# Designing a minibinder for Golgi-associated plant pathogenesis-related protein 1

The target is Golgi-associated plant pathogenesis-related protein 1, from a chordate. Its site combines an exposed strand, parts of nearby helices and several loops.

Target sequence: MGKSASKQFAEEVLKVHNDYRKKHGVPPLKLCKKLNRGAQQYAEELATTRVLKHSSESANGKCGENLAWASYDQSGKDVADRWYSEIKNYSFQNPGFSSRTGHFTAMVWKNTKKMGVGKASASDGSTFVVARYDPAGNVVNPGYYEENVLPPRK

The 68-residue starting binder: QNEFDDDDEDLSQPPIFVATPKTKKLIKNNPEISKVYRKYKRFRKKGKSSKVIFKVVKKLERLLKEAQ

The two are predicted to dock like this:
Amino acid sequence: MGKSASKQFAEEVLKVHNDYRKKHGVPPLKLCKKLNRGAQQYAEELATTRVLKHSSESANGKCGENLAWASYDQSGKDVADRWYSEIKNYSFQNPGFSSRTGHFTAMVWKNTKKMGVGKASASDGSTFVVARYDPAGNVVNPGYYEENVLPPRK
Amino acid sequence: QNEFDDDDEDLSQPPIFVATPKTKKLIKNNPEISKVYRKYKRFRKKGKSSKVIFKVVKKLERLLKEAQ
């Protein structure tokens, strides 16, 4: 028996995250079984309700969380690339939070160590993807963006 | 280029404010700061948009700076 489809998806998303993190000179993330299970469970809840909203775990600050919805099935590469593409809106000369860059900054947050990933399909063929991060990124206290969102090398 | 049928929608991690030991003291000792900090926590719990949460955080940061 090979790897499950959910484990393969999580590994794909992790690999793309770590390729981008390498470009930014920050350490790679590792998958965490607990974060994977929580992310998968929440993706299934989203697929049932079809309402895109953050989980109580994220709202309580227990983890960081990026969410994606599409009307079609999504590859891990497509999701991670879409989140990373927000780099075009980010100013390394004026670092900080923006609603247009929140996925990108979470992905490359230097101090985040672990991630978990889940995906679920709704009955209409749409898909929900949940990525969770520990420690959470996007901390807006002074100095945090400068320290954690580094410009790409070269 | 693509404008129909292939829809997507994403929801990024909202901004997070961390209360350090120093800022916890200021929050505890200043009713106005405490009120804004509770609003921040409530808005996160209710799932308000990141833009709305960030406005509250900016007010919180300004009040904390003034109290130092």
């Amino acid at each position: 028996m090979g790897k499950s489809a959910s484990k393969q998806f999580a590994e794909e998303v992790l690999k793309v995250h770590n390729d981008y993190r390498k470009k930014h000179g920050v350490p790679p993330l590792k998958l965490c079984k607990k974060l994977n299970r929580g992310a998968q469970q929440y993706a299934e809840e989203l697929a049932t309700t079809r309402v895109l909203k953050h989980s109580s775990e994220s709202a309580n600050g227990k983890c960081g969380e990026n969410l994606a919805w599409a009307s079609y099935d999504q590859s891990g590469k497509d999701v991670a690339d879409r989140w990373y593409s927000e780099i075009k809106n980010y100013s390394f000369q004026n670092p900080g939070f923006s609603s247009r860059t929140g996925h990108f900054t979470a992905m490359v947050w230097k101090n985040t160590k672990k991630m978990g990933v889940g995906k679920a399909s709704a009955s209409d063929g749409s898909t929900f993807v949940v990525a969770r991060y520990d420690p959470a990124g996007n901390v807006v206290n002074p100095g945090y963006y400068e320290e954690n969102v580094l410009p790409p090398r070269k | 280029q693509n404008e129909f049928d292939d829809d997507d929608e994403d929801l990024s991690q909202p901004p997070i404010f961390v209360a350090t030991p120093k800022t916890k003291k200021l929050i505890k000792n200043n009713p106005e700061i405490s009120k804004v900090y509770r609003k921040y926590k409530r808005f996160r719990k209710k799932g308000k948009s990141s833009k709305v949460i960030f406005k509250v955080v900016k007010k919180l940061e300004r009040l904390l700076k003034e109290a130092q």

Binder residues 7–18 stretch across the site, pairing backbones with the target's 65–71 and 138–140 segments. A binder helix carrying positions 50, 54 and 57 rests against target F97 and V140. All structures and binding changes here come from a computational model, not from experiment.

## Round 1: D5→G + D7→S

Does D5→G + D7→S hurt or help binding to the target?

Prediction: Neither. Binder position 5 has no steady contact either way. D7 hydrogen-bonds through its backbone to target S71, whereas serine only grazes target residues 69–72. Losing those bonds has no evident cost, and the starting design remains the running best.

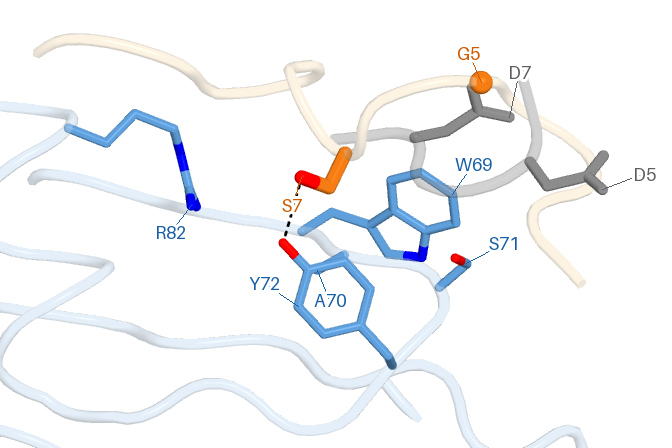
D5→G + D7→S near target W69, A70, S71 and Y72, with old side chains gray, new ones orange and target residues blue. In every panel, a dashed line is a polar contact in that particular model; some don't hold up in repeat predictions, and the text doesn't count them.

## Round 2: Q13→P

Does the Q13→P variant bind less or more avidly than the running best?

Prediction: More avidly. Binder Q13 hydrogen-bonds with target E65, N66, G137 and N138. Proline gives this up and rests against target G102 and H103. Binder S12 gains a hydrogen bond to the backbone of target S99, while binder L11 loses its pairing with target L67. The rigid ring may settle the loop into a more favorable path. The substitution is carried forward.

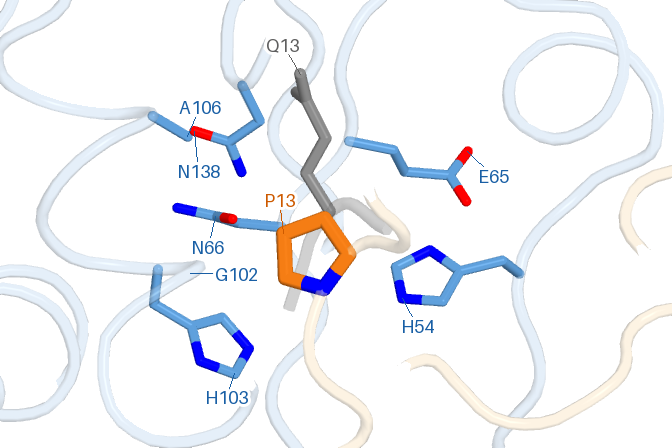
Q13→P among target E65, N66, G102, H103 and N138.

## Round 3: P15→A + S50→A

True or false: P15→A + S50→A weakens the binder?

Prediction: True, it becomes weaker. Both original residues lie against target F97. Alanine keeps that contact at 15 but only brushes the ring from 50. Lost proline rigidity could be responsible, though the two effects cannot be separated. Neither is kept.

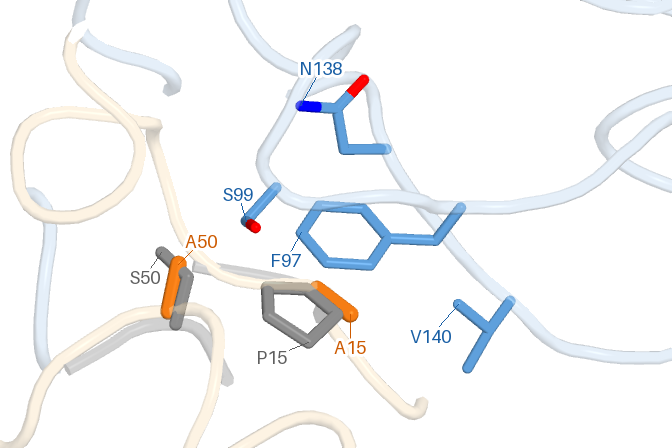
P15→A + S50→A beside target F97, S99 and V140.

## Round 4: I16→M + F17→M

Does I16→M + F17→M make the binder bind better?

Prediction: No, it binds worse. Binder M16 preserves the backbone bonds to target N138 and V140 and the packing against V139. M17 touches target V140 but loses phenylalanine's contact with N141. The pose shifts, and binder S50 leaves target F97. Flexible methionines may brace this loop less well, and the pair is dropped.

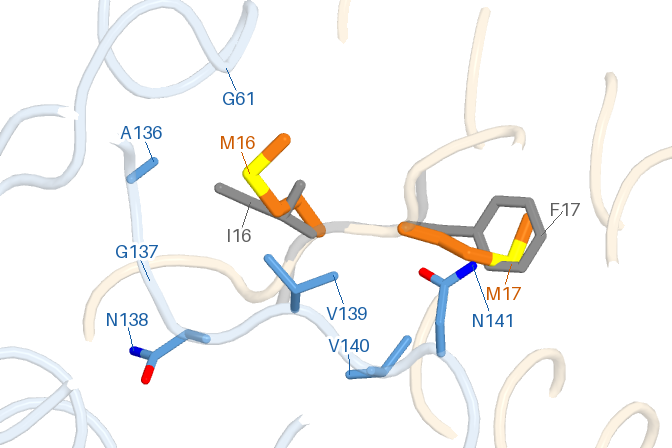
I16→M + F17→M along target N138, V139, V140 and N141.

## Round 5: P15→D

Does P15→D help or hurt binding?

Prediction: It hurts badly. Binder P15 sits against target F97, and with aspartate the model finds no reliable bound arrangement. A carboxylate is probably a poor partner for that aromatic surface, and the loop also loses proline's constraint. Proline stays.

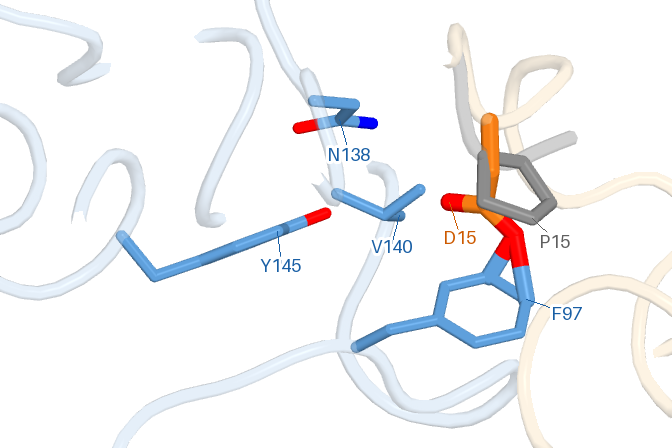
P15→D near target F97, N138, V140 and Y145.

## Round 6: D10→G + S50→E

Is binding less or more avid with D10→G + S50→E?

Prediction: Far less avid. Binder D10 has no steady contact in the running best, and glycine only skims the target. Position 50 trades target F97 for target H54. Glycine may loosen the binder's short strand, and glutamate may suit the aromatic patch poorly. The pair is set aside.

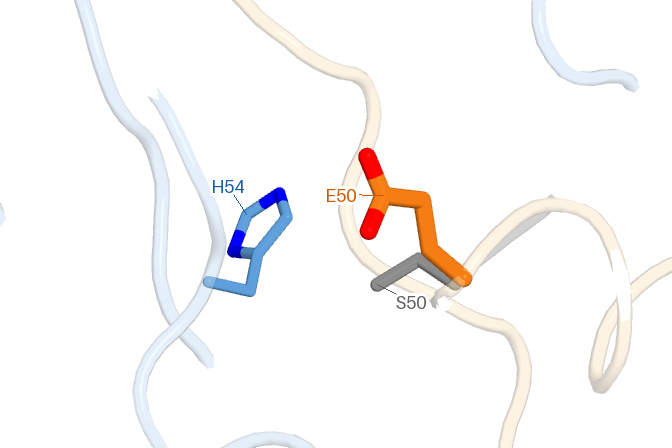
S50→E near target H54, with the old binder laid onto the new pose.

## Round 7: P14→G + F17→N

True or false: P14→G + F17→N makes a weaker binder?

Prediction: True, much weaker. Binder P14 contacts target H54, and F17 lies against target V140 and N141. The variant cannot be placed on the target with confidence. Added flexibility, lost nonpolar surface or both could explain this. The running best is unchanged.

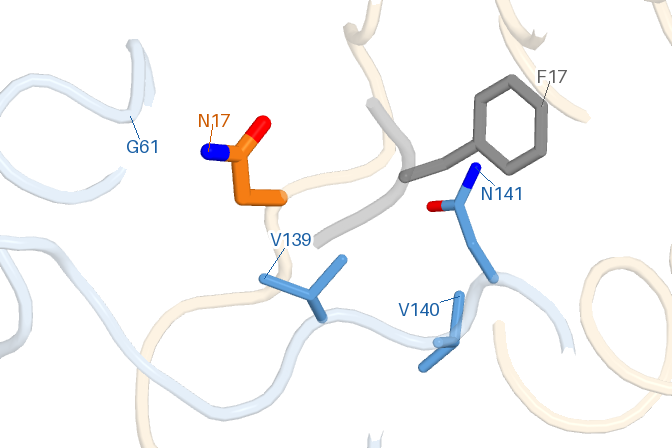
F17→N beside target G61, V139, V140 and N141.

## Round 8: D10→T + I16→L

Does D10→T + I16→L improve binding?

Prediction: Yes, binding goes up. Binder T10 nestles against target A68 and H103, where aspartate had no steady hold. L16 keeps isoleucine's backbone bonds and its contact with target V139, while target V140 gains binder P15 and loses F17. Threonine suits strands and removes a charge, a plausible benefit, but leucine may contribute too. Both are carried forward.

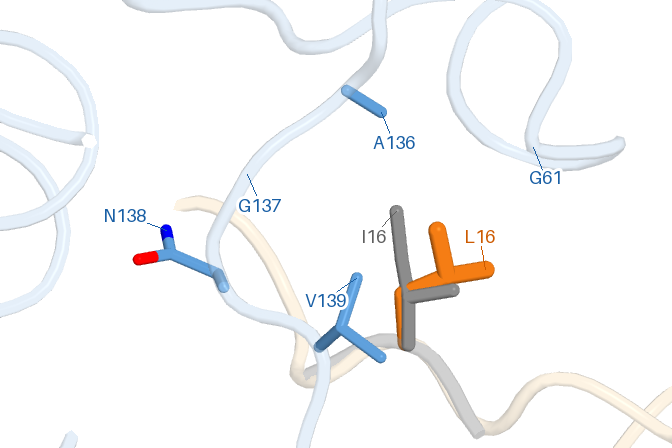
I16→L near target G61, G137, N138 and V139.

## Round 9: L11→N

Does L11→N hurt or help the binder's hold?

Prediction: It hurts. Binder L11 packs against target L52, K53 and H54. Asparagine keeps the backbone bonds to target H54 and H103 and adds a side-chain bond to H103, but packs only against L52. The new bond apparently cannot repay the cost of placing a polar group here. Leucine stays.

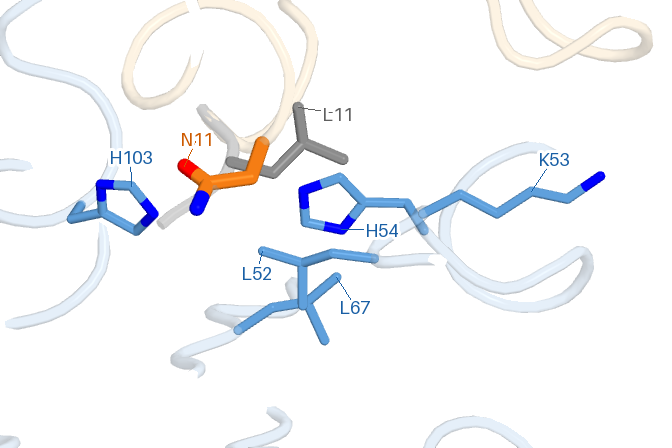
L11→N among target L52, K53, H54 and H103.

## Round 10: P15→R + S50→E

Does the P15→R + S50→E variant bind less or more avidly?

Prediction: Much less avidly. Binder R15 still touches target F97 but loses V140, and E50 finds no steady partner. Binder S12 and R44 lose hydrogen bonds to target S99 and S58, and new contacts from binder T20 and T23 do not compensate. Charges around F97 again look unfavorable, and neither is kept.

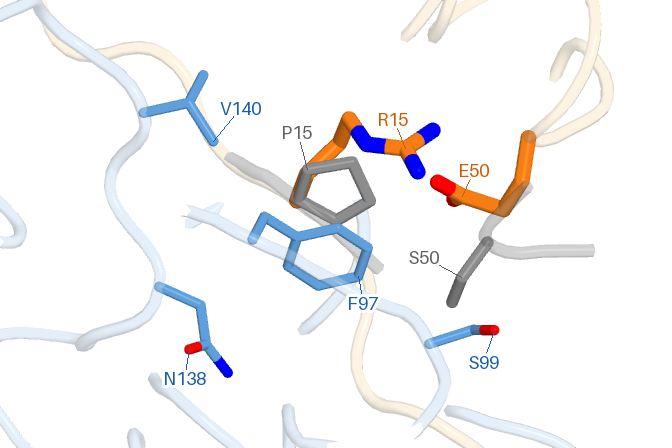
P15→R + S50→E near target F97, S99 and V140.

## Round 11: L11→E

True or false: L11→E weakens binding?

Prediction: True, and by a large margin. Binder E11 retains the backbone bonds and packs against target L52 and H54, losing only K53. That small change hardly explains the drop. More likely, a partly buried charge costs even more than neutral asparagine does. Leucine stays.

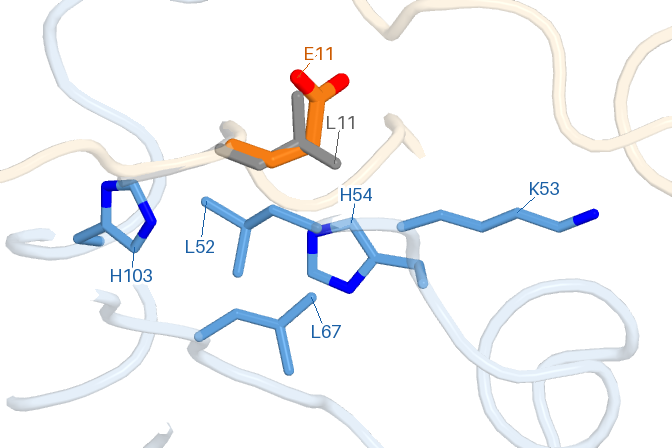
L11→E among target L52, K53, H54 and L67.

## Round 12: D8→E + P13→Y

Does D8→E + P13→Y give a better binder?

Prediction: No, it binds far worse. Binder E8 keeps the salt bridge to target R82 and trades contact with A70 for a hydrogen bond to Y72. Binder Y13 leaves target G102 and H103 for G64 and E65. Undoing the proline from round 2 is the likelier cause, though it is not isolated. Both are dropped.

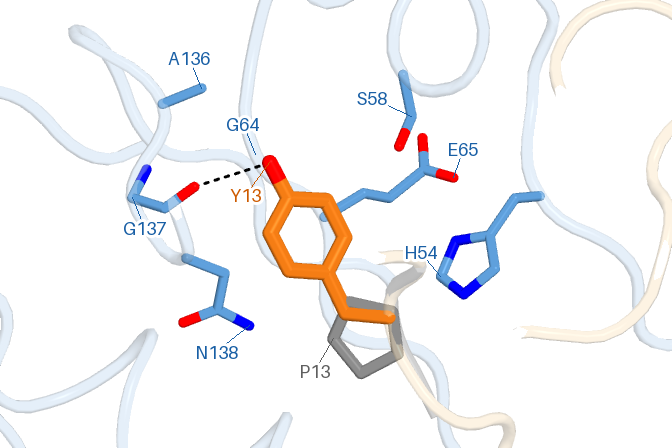
P13→Y near target H54, G64, E65 and N138.

## Round 13: L11→V + F54→M

Does L11→V + F54→M help or hurt binding?

Prediction: Neither. Binder V11 keeps the backbone bonds and the packing against target L52 and H54, exchanging K53 for L67. At binder position 54, methionine touches target F97 as phenylalanine does. Both sites seem to tolerate another nonpolar shape, and the running best stands.

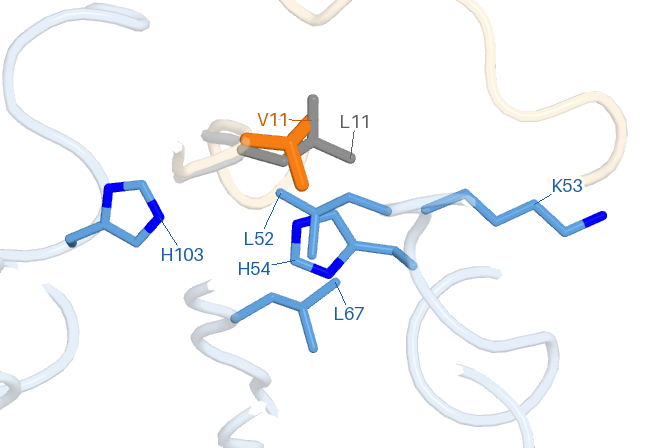
L11→V among target L52, K53, H54 and L67.

## Round 14: F54→H + E61→T

Does F54→H + E61→T make binding less or more avid?

Prediction: More avid. The binder's new H54 keeps a ring against target F97. Binder E61 only grazes target V140, N141 and P142, and threonine has no steady contact. Removing a charge near nonpolar residues might help, but the contacts do not explain the gain. Both are carried forward.

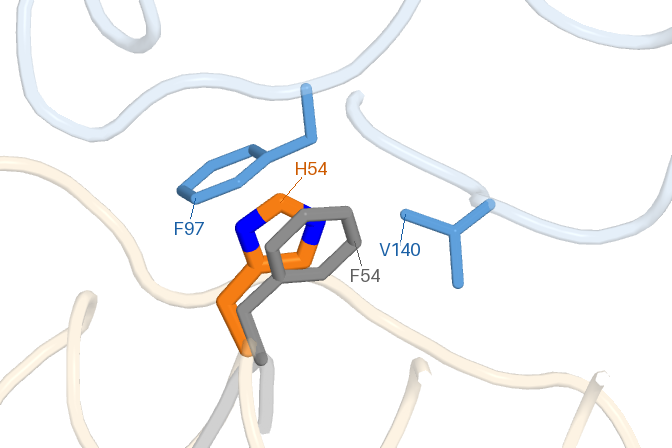
F54→H beside target F97 and V140.

## Round 15: S50→A + T61→L

True or false: S50→A + T61→L leaves the binder weaker?

Prediction: False, it becomes stronger. Binder A50 stays against target F97, and L61 reaches target V140, which threonine does not. Binder P14 loses its contact with target H54. Both new residues favor helices and suit nonpolar surroundings. S50→A also appears in the weaker variant of round 3, so leucine is a tempting explanation, though neither is tested alone. Both are carried forward.

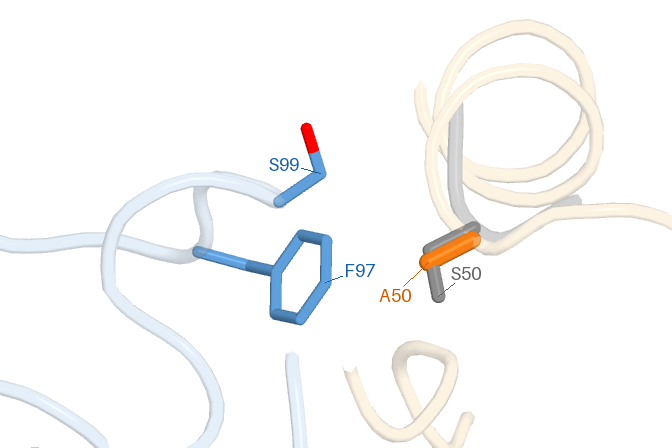
S50→A beside target F97 and S99.

## Round 16: D8→E + L11→A

Does D8→E + L11→A strengthen binding?

Prediction: No, binding stays about the same. Binder E8 again pairs with target R82 and hydrogen-bonds to Y72. A11 keeps its backbone bonds but packs only against target L52. Binder P13 and P14 now touch target H54, while A50 leaves F97. Alanine loses the same packing as asparagine, which suggests that polarity matters more than size at 11, unless E8 masks a loss. Neither is kept.

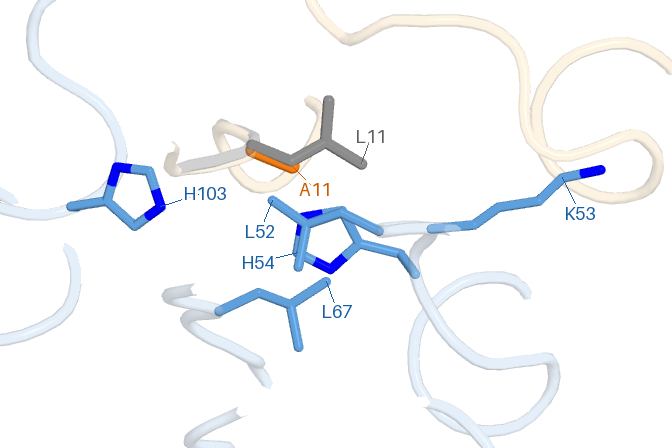
L11→A among target L52, K53, H54 and H103.

## Round 17: Q1→E + S12→F

Does Q1→E + S12→F hurt or help binding?

Prediction: It hurts greatly. Binder position 1 has no steady contact in either form. F12 reaches target F97 but cannot make serine's hydrogen bond to the backbone of S99. The pose shifts, and binder D6 and D7 lose contacts with target Y72, W69 and S71. The bulky ring probably displaces the chain. The pair is dropped.

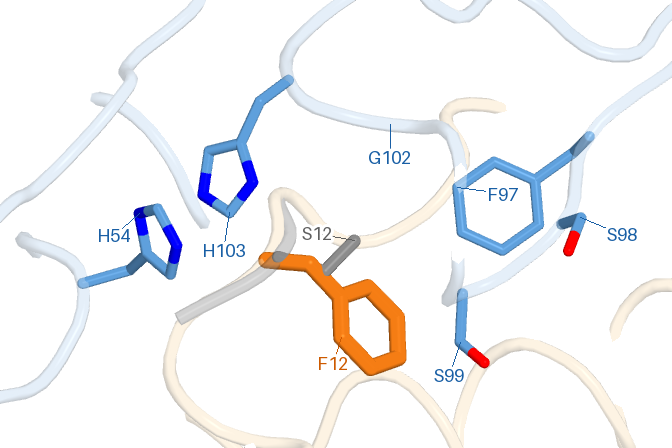
S12→F near target H54, F97, S99 and H103.

## Round 18: E9→M + H54→W

Does the E9→M + H54→W variant bind less or more avidly?

Prediction: About equally avidly. Binder M9 preserves the backbone pairing with target W69 and the contact with L52. Binder W54 touches both target F97 and V140, but binder A50 loses F97, so the gain may be offset. The running best stands.

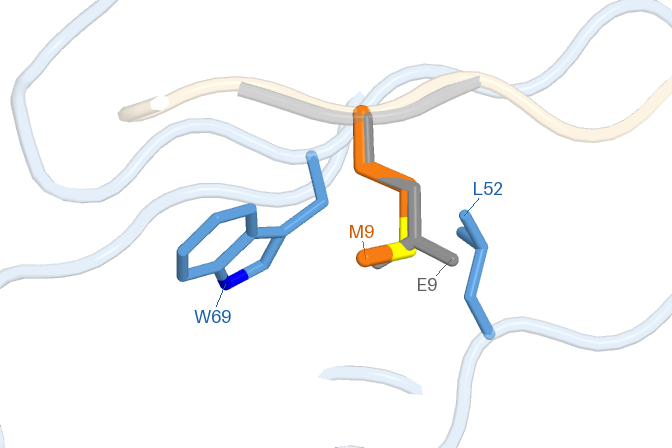
E9→M beside target L52 and W69.

## The overall best design

The best design comes from round 15 and carries D10→T + Q13→P + I16→L + S50→A + F54→H + E61→L. It is predicted to bind far better than the start, with a confidently modelled interface.

Final sequence: QNEFDDDDETLSPPPLFVATPKTKKLIKNNPEISKVYRKYKRFRKKGKSAKVIHKVVKKLLRLLKEAQ

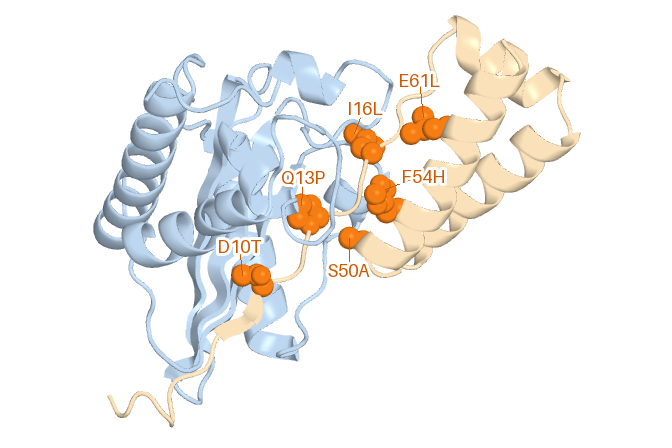
The final complex, with the target pale blue, the binder pale orange and side chains that differ from the start as orange spheres.

## What this target wants from a binder

The predictions favor an extended chain held by backbone hydrogen bonds: binder positions 7 and 9 to target S71 and W69, 11 and 12 to target H54, and 16 and 18 to target N138, V140 and N141. Along it, they favor an acid at 8 facing target R82, threonine at 10, a nonpolar residue at 11, serine at 12 and prolines at 13 and 15. The best design also has P14, L16 and F17, though none is tested alone.

On the binder's helix, the predictions favor covering target F97 and V140 with a small uncharged residue at 50, histidine or a sizable nonpolar residue at 54, and leucine at 61, alongside the unchanged V57.

The clearest things to avoid are asparagine or glutamate at binder position 11 and aspartate at 15. Paired substitutions also warn against arginine at 15, glutamate at 50, bulky rings at 12 or 13, and glycine at 10 or 14. Extra hydrogen bonds alone do not ensure better predicted binding: the loop's shape and uncharged packing appear to matter more.